# Shaping a Minibinder for an HNH Endonuclease Domain-Containing Protein

The target is an HNH endonuclease domain-containing protein from Cyclobacterium, or possibly one domain of it.

Target sequence: MLRKLTNAIFFWKEVAKVDGNIFCIYSNKEMSLENLSIDHFIPWSFVTHDQLWNLIPTTRSVNSSKGNNFPSLPEYLDPFVEIQHKAFKVFLENNQNNKKLLYDYTTIFKKDLEGIARLNSEEFGDILKENIHPLYQIGENMGFSTDWTL

Starting minibinder, 76 residues: SKAKELIDLTTEFFKYIRKKGPMSEEEMVEELLKRLVKAGLITEEEKKEIKKEFKKNGFGFIEVILELVNKFKKNQ

A model of the two together, with the target as the first chain:
Amino acid sequence: MLRKLTNAIFFWKEVAKVDGNIFCIYSNKEMSLENLSIDHFIPWSFVTHDQLWNLIPTTRSVNSSKGNNFPSLPEYLDPFVEIQHKAFKVFLENNQNNKKLLYDYTTIFKKDLEGIARLNSEEFGDILKENIHPLYQIGENMGFSTDWTL
Amino acid sequence: SKAKELIDLTTEFFKYIRKKGPMSEEEMVEELLKRLVKAGLITEEEKKEIKKEFKKNGFGFIEVILELVNKFKKNQ
């Protein structure tokens, strides 16, 4: 399968334009848009797709350090779902002409974009976590390294 | 439980596709669903419905797995 990160880079740059900055959840450091790298929270070697619900911004060095490891859920799951919820809402509110990119979210949330937009932070986070946990369990069973921290 | 059986079968399927080499999303979905029917975890009719949703919505095979996990949780 081909990795296709152009949409993810566009998505996160548009979010950053509205918020004025963008942070890596792993390092807690602000990133420049010139050095934006895209991390698969659940590794690409497992999911083999580039759907936005699994993609977050980071730096090349952090991305390389994480590699094919599954990240620590106690450390990173809450920040992951929080940044995802914020990004979804910001992009939807400011990119009506490009809302088709958000259809990645409708497939796992089983709701249209309006339905997803009405979710509060806890509701959005809980649904995304419910989709992350089964994938994490399968990856662990397959022998992927888990509990990665920066 | 059926959710545990699904997780175990899916784990073995991931091991299988890693050995097999490149497969399209459609090929992976078809093979996974065949294995689930053979194991009695879904019916042939359920397989047809899932394939229809896959084609209609552009599902990847990960989304098929998540759909099934959710279904089995509801049916416990």

The target's site is mostly helical. It combines hydrophobic residues, including F46, V47, P134, L135, I138 and M142, with polar ones such as H49, T107, K110 and E130. The binder initially meets it through helices 1 and 4.

All structures and binding changes here are computed, not measured. Each mutant is made from, and compared with, the parent sequence, meaning the best binder so far.

## T11N and N57Q

Is T11N with N57Q beneficial, detrimental or neutral? Detrimental, by prediction. Binder T11, in helix 1, rests against target N141 and M142, while binder N57, in helix 3, has no stable partner. The mutant cannot be placed reliably, so its contacts are unknown. Losing threonine's methyl group may spoil the fit.

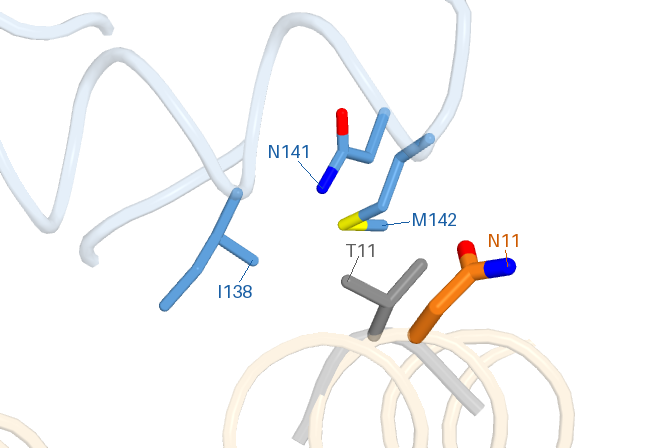
T11N laid onto the parent's pose, with the old side chain gray, the new one orange, and target I138, N141 and M142 blue. Only one of the repeated predictions is pictured each time, with dashes for its possible hydrogen bonds; the discussion ignores those that don't recur across predictions.

## T10N and F14L

What are T10N and F14L likely to do to predicted binding? Likely diminish it. In helix 1, binder T10 meets target I138, and binder F14 spans target F46, I138 and M142. The mutant's position is uncertain. Asparagine may be too polar for this patch, or leucine too short.

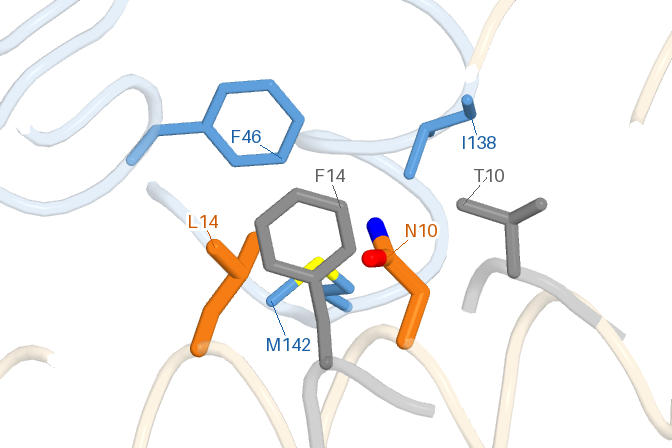
F14L and T10N with target F46, I138 and M142.

## I7T and M23S

Would the binder bind better or worse after I7T and M23S? Worse, the model suggests. Binder I7, in helix 1, lies against target I138, while binder M23 sits in a loop without lasting contact. No dependable complex emerges, but a smaller, polar threonine plausibly covers the target's isoleucine less well.

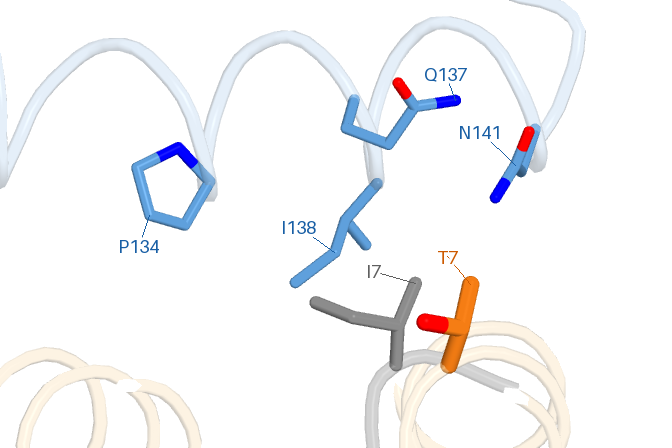
I7T with target P134, Q137, I138 and N141.

## E25R and E67F

What would you expect from E25R and E67F? Expect weaker binding. Binder E67, in helix 4, forms a salt bridge with target K110, which phenylalanine cannot do. Binder E25, in helix 2, only grazes target M1 and T48. With the new contacts unresolved, either the lost bridge or the charge reversal could be responsible.

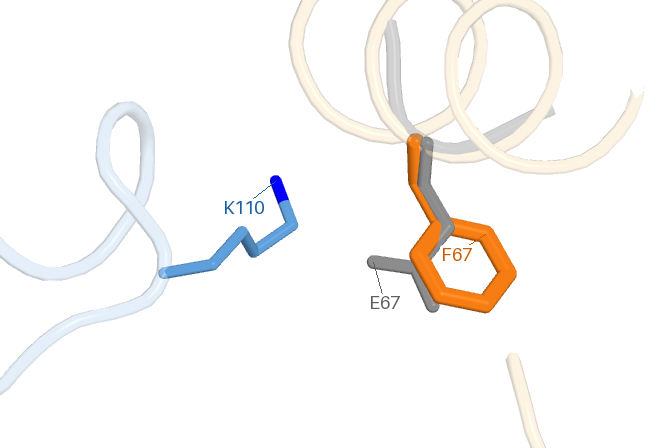
E67F with target K110.

## F14Y and E63A

Do F14Y and E63A help, harm or change nothing? They are predicted to harm. Tyrosine adds a hydroxyl where binder F14 meets target F46, I138 and M142. Alanine shortens binder E63, which skims target H49, Q51, W53, T107 and I108 from helix 4. The mutant's placement is unclear, though burying a hydroxyl could be costly.

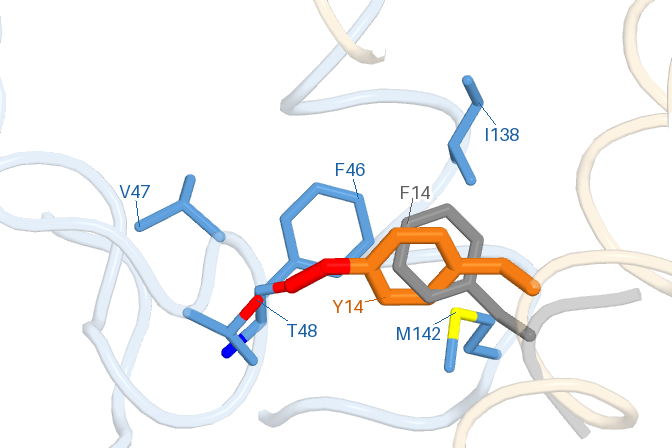
F14Y with target F46, V47, T48, I138 and M142.

## F59V and E63R

How are F59V and E63R likely to affect binding? The prediction is that they weaken it. The binder's loop residue F59 brushes target T107, as does binder E63. The mutant has no trustworthy arrangement. A long, positive arginine may suit this region poorly, although valine's smaller surface could also matter.

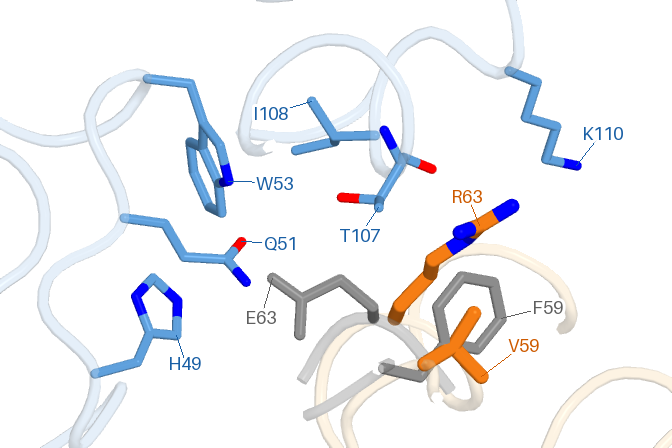
E63R and F59V with target H49, Q51, W53, T107, I108 and K110.

## E25M and I62V

Would the binder bind more or less tightly with E25M and I62V? Less tightly, as modelled. Binder E25 is peripheral, but binder I62, in helix 4, nestles among target F46, V47, H49 and L135. The new contacts cannot be assigned. Valine is one carbon smaller and may leave a gap.

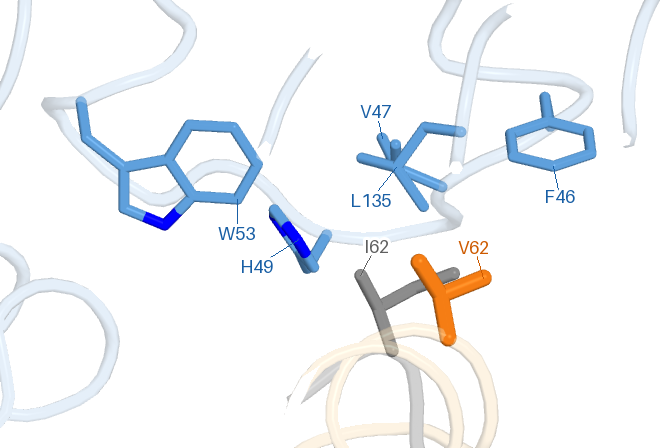
I62V with target F46, V47, H49, W53 and L135.

## L66F and K73A

What should happen if the binder receives L66F and K73A? Weaker binding is expected. In helix 4, binder L66 presses against target N131, P134 and L135, while binder K73 just reaches target E130. The model cannot settle on a placement. A rigid aromatic ring may fit poorly in leucine's space.

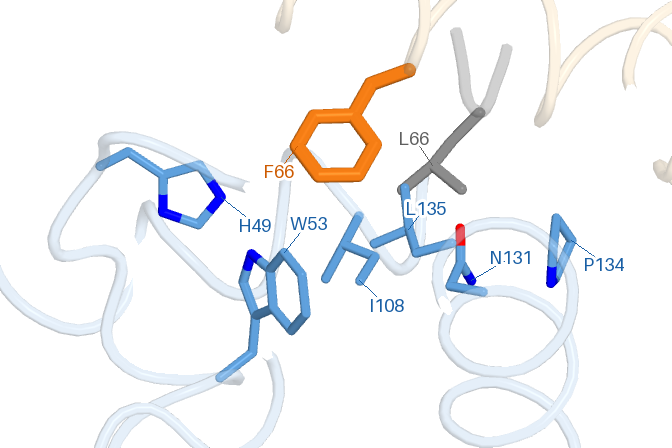
L66F with target H49, W53, I108, N131, P134 and L135.

## R18E and L66F

Would you call R18E with L66F beneficial, detrimental or neutral? Detrimental in the computation, again with no reliable geometry. Binder R18, in helix 1, has only glancing contact with target M142. Two losses sharing L66F cast suspicion on a ring beside target P134 and L135, though neither isolates it. The starting design remains the parent sequence.

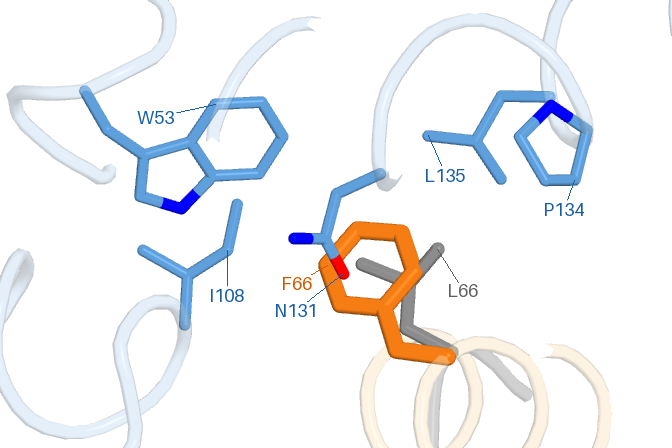
L66F with target W53, I108, N131, P134 and L135.

## E67H and K73R

What are E67H and K73R likely to do to predicted binding? Likely enhance it. Binder H67 gives up the salt bridge and only grazes target K110. Binder position 73 goes from brushing target E130 to lying against target P134, a contact that binder L66 loses.

Arginine's broad, flat end may cover the proline ring well, though the two mutations cannot be separated. Both enter the parent sequence.

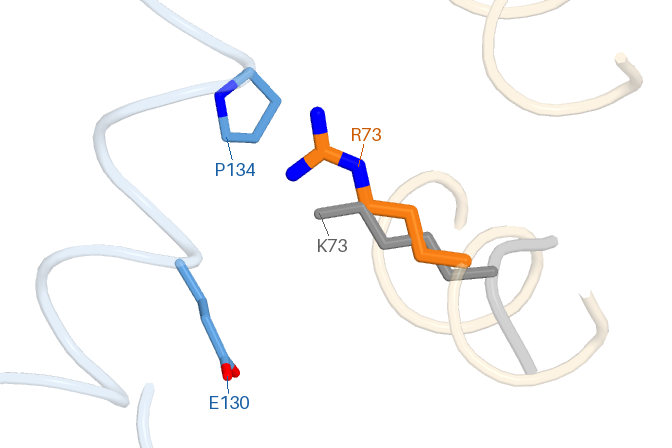
K73R with target E130 and P134.

## I7L and E25R

Would the binder bind better or worse after I7L and E25R? Worse, by prediction. In this parent, binder I7 leans on target Q137, and binder E25 has no persistent contact. The mutant's geometry is uncertain. Leucine's different branching may fit less well, but E25R also appears in an earlier loss.

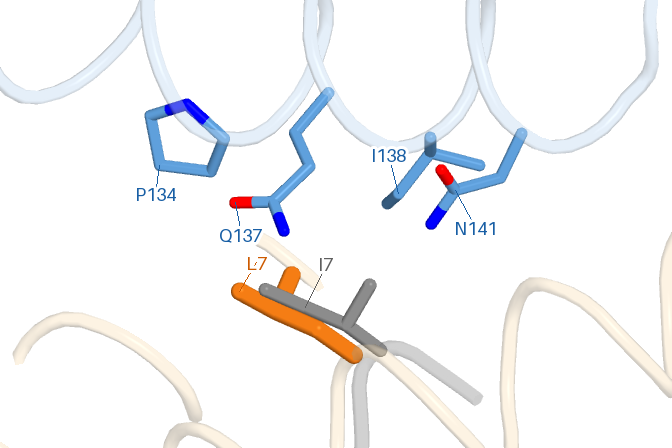
I7L with target P134, Q137, I138 and N141.

## E63K and R73Q

What would you expect of E63K with R73Q? Expect much weaker binding. In the parent, binder E63 hydrogen-bonds to target H49, and binder R73 covers target P134. The mutant cannot be positioned with confidence. Lysine cannot accept a hydrogen bond as glutamate can, and glutamine is shorter than arginine, so both contacts may suffer.

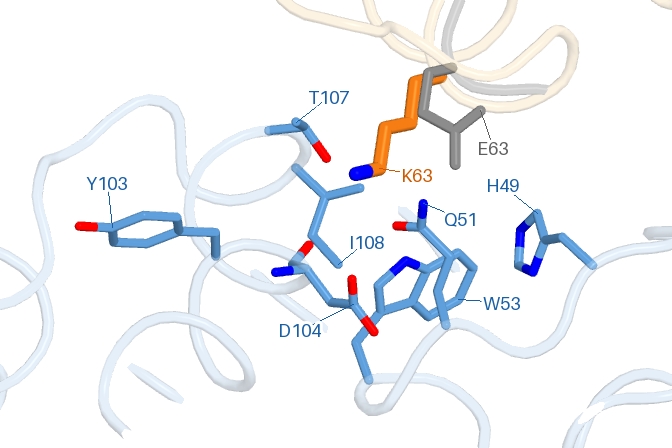
E63K laid onto the parent's pose, with target H49, Q51, W53, T107 and I108.

## K15F and F59V

Are K15F and F59V beneficial, detrimental or neutral? About neutral, as computed. In helix 1, binder K15 skims target N141 and M142, whereas phenylalanine settles against M142. Binder position 59, now resting on target T107, keeps that contact as valine.

Binder E63 also gains a hydrogen bond to target W53, and binder L66 regains target P134. These added contacts do not explain the flat result, and the parent sequence stays.

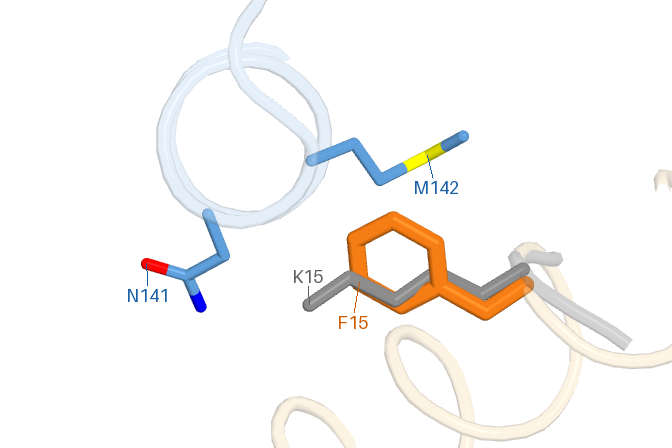
K15F with target N141 and M142.

## D8N and F14M

What is the likely effect of D8N and F14M? A large gain in predicted binding. Binder position 8, in helix 1, grazes target N141 before and after. Binder M14 keeps phenylalanine's contacts with target F46 and M142 but drops I138, while binder K15 comes to rest on target M142.

Flexible, unbranched methionine may fit this patch better than a ring or branched leucine, although removing the charge at position 8 could contribute. Both mutations are carried forward.

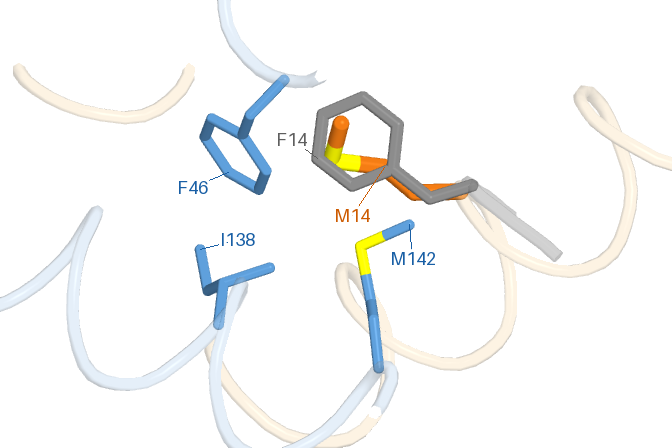
F14M with target F46, I138 and M142.

## A3V and E63I

Does the binder fare better or worse with A3V and E63I? Better, in the model. Binder position 3, in helix 1, has no stable contact either way. Binder I63 lightly touches target Q51, W53, T107 and I108, as glutamate does, but no longer H49. Elsewhere, binder I7, L66 and R73 gain packing with target I138, W53 and E130, respectively.

A sizeable nonpolar residue may suit position 63 better than alanine or a charged one, though no mutant isolates this. Both mutations join the parent sequence.

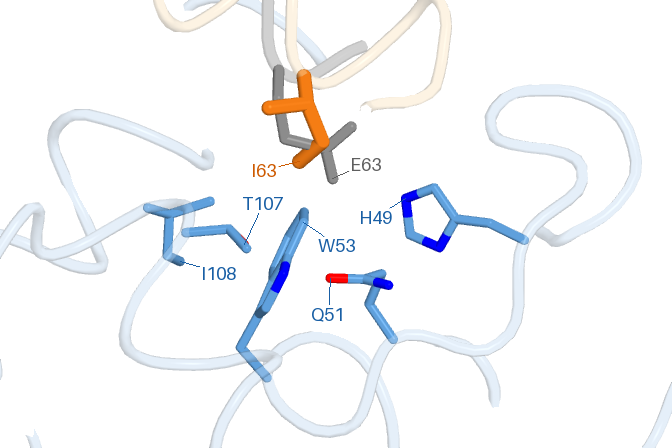
E63I with target H49, Q51, W53, T107 and I108.

## F54V and G60N

What would you expect if F54V and G60N were applied? Expect stronger binding, probably. Binder position 54, in helix 3, makes no lasting target contact with either side chain. In the binder's loop, G60 has no steady partner, while N60 brushes target H49 and Q51. Asparagine may suit these polar neighbours, but such faint contacts hardly explain the gain. Both mutations are kept.

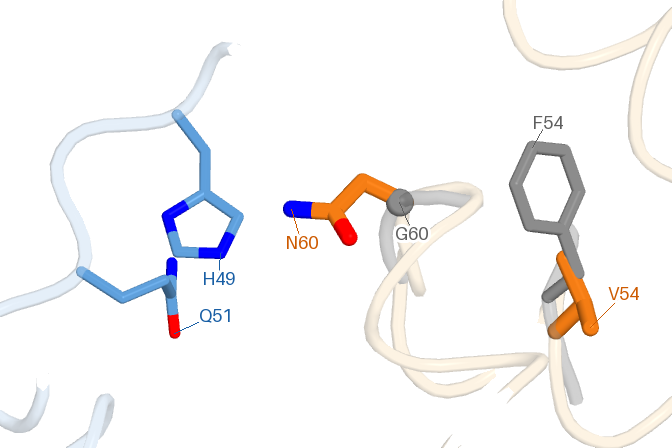
G60N and F54V with target H49 and Q51.

## What this target wants from a binder

The best design carries A3V, D8N, F14M, F54V, G60N, E63I, E67H and K73R. It is predicted to bind far better than the start, and its interface is modelled with confidence.

Final sequence: SKVKELINLTTEFMKYIRKKGPMSEEEMVEELLKRLVKAGLITEEEKKEIKKEVKKNGFNFIIVILHLVNKFRKNQ

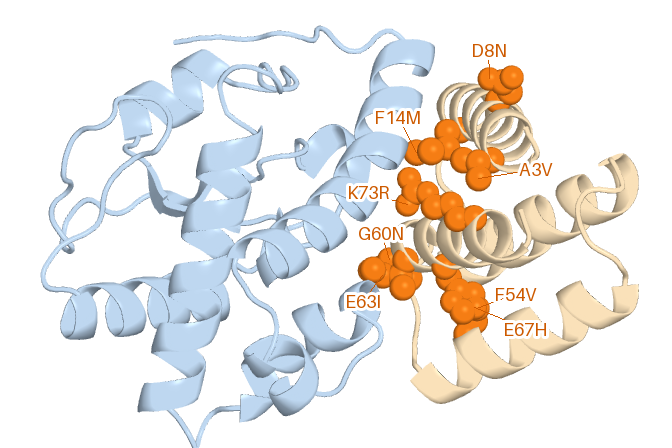
The whole final complex, with the target pale blue, the binder pale orange, and side chains that differ from the start as orange spheres.

The predictions favor a largely nonpolar face on helices 1 and 4. In helix 1, binder I7 and T10 cover target I138, while binder T11, M14, K15 and R18 surround target M142. The preferred choices are isoleucine at 7, threonines at 10 and 11, and flexible methionine at 14, paired with neutral N8.

In helix 4, they favor aliphatic side chains: binder I62 against target V47, H49 and L135, binder L66 against target W53, N131 and L135, and binder V69 against target P134. Binder I63 and the loop's F59 share target T107. Polar residues complete the interface, with binder H67 hydrogen-bonding to target K110 and binder R73 to the backbone of target E130.

The predictions disfavor binders with more polar replacements at 7, 10, 11 or 14, leucine at 7 or 14, valine at 62, a positive charge at 63, phenylalanine at 66 or 67, or a shorter side chain at 73. Because every mutation comes paired with another, each of these preferences remains an inference.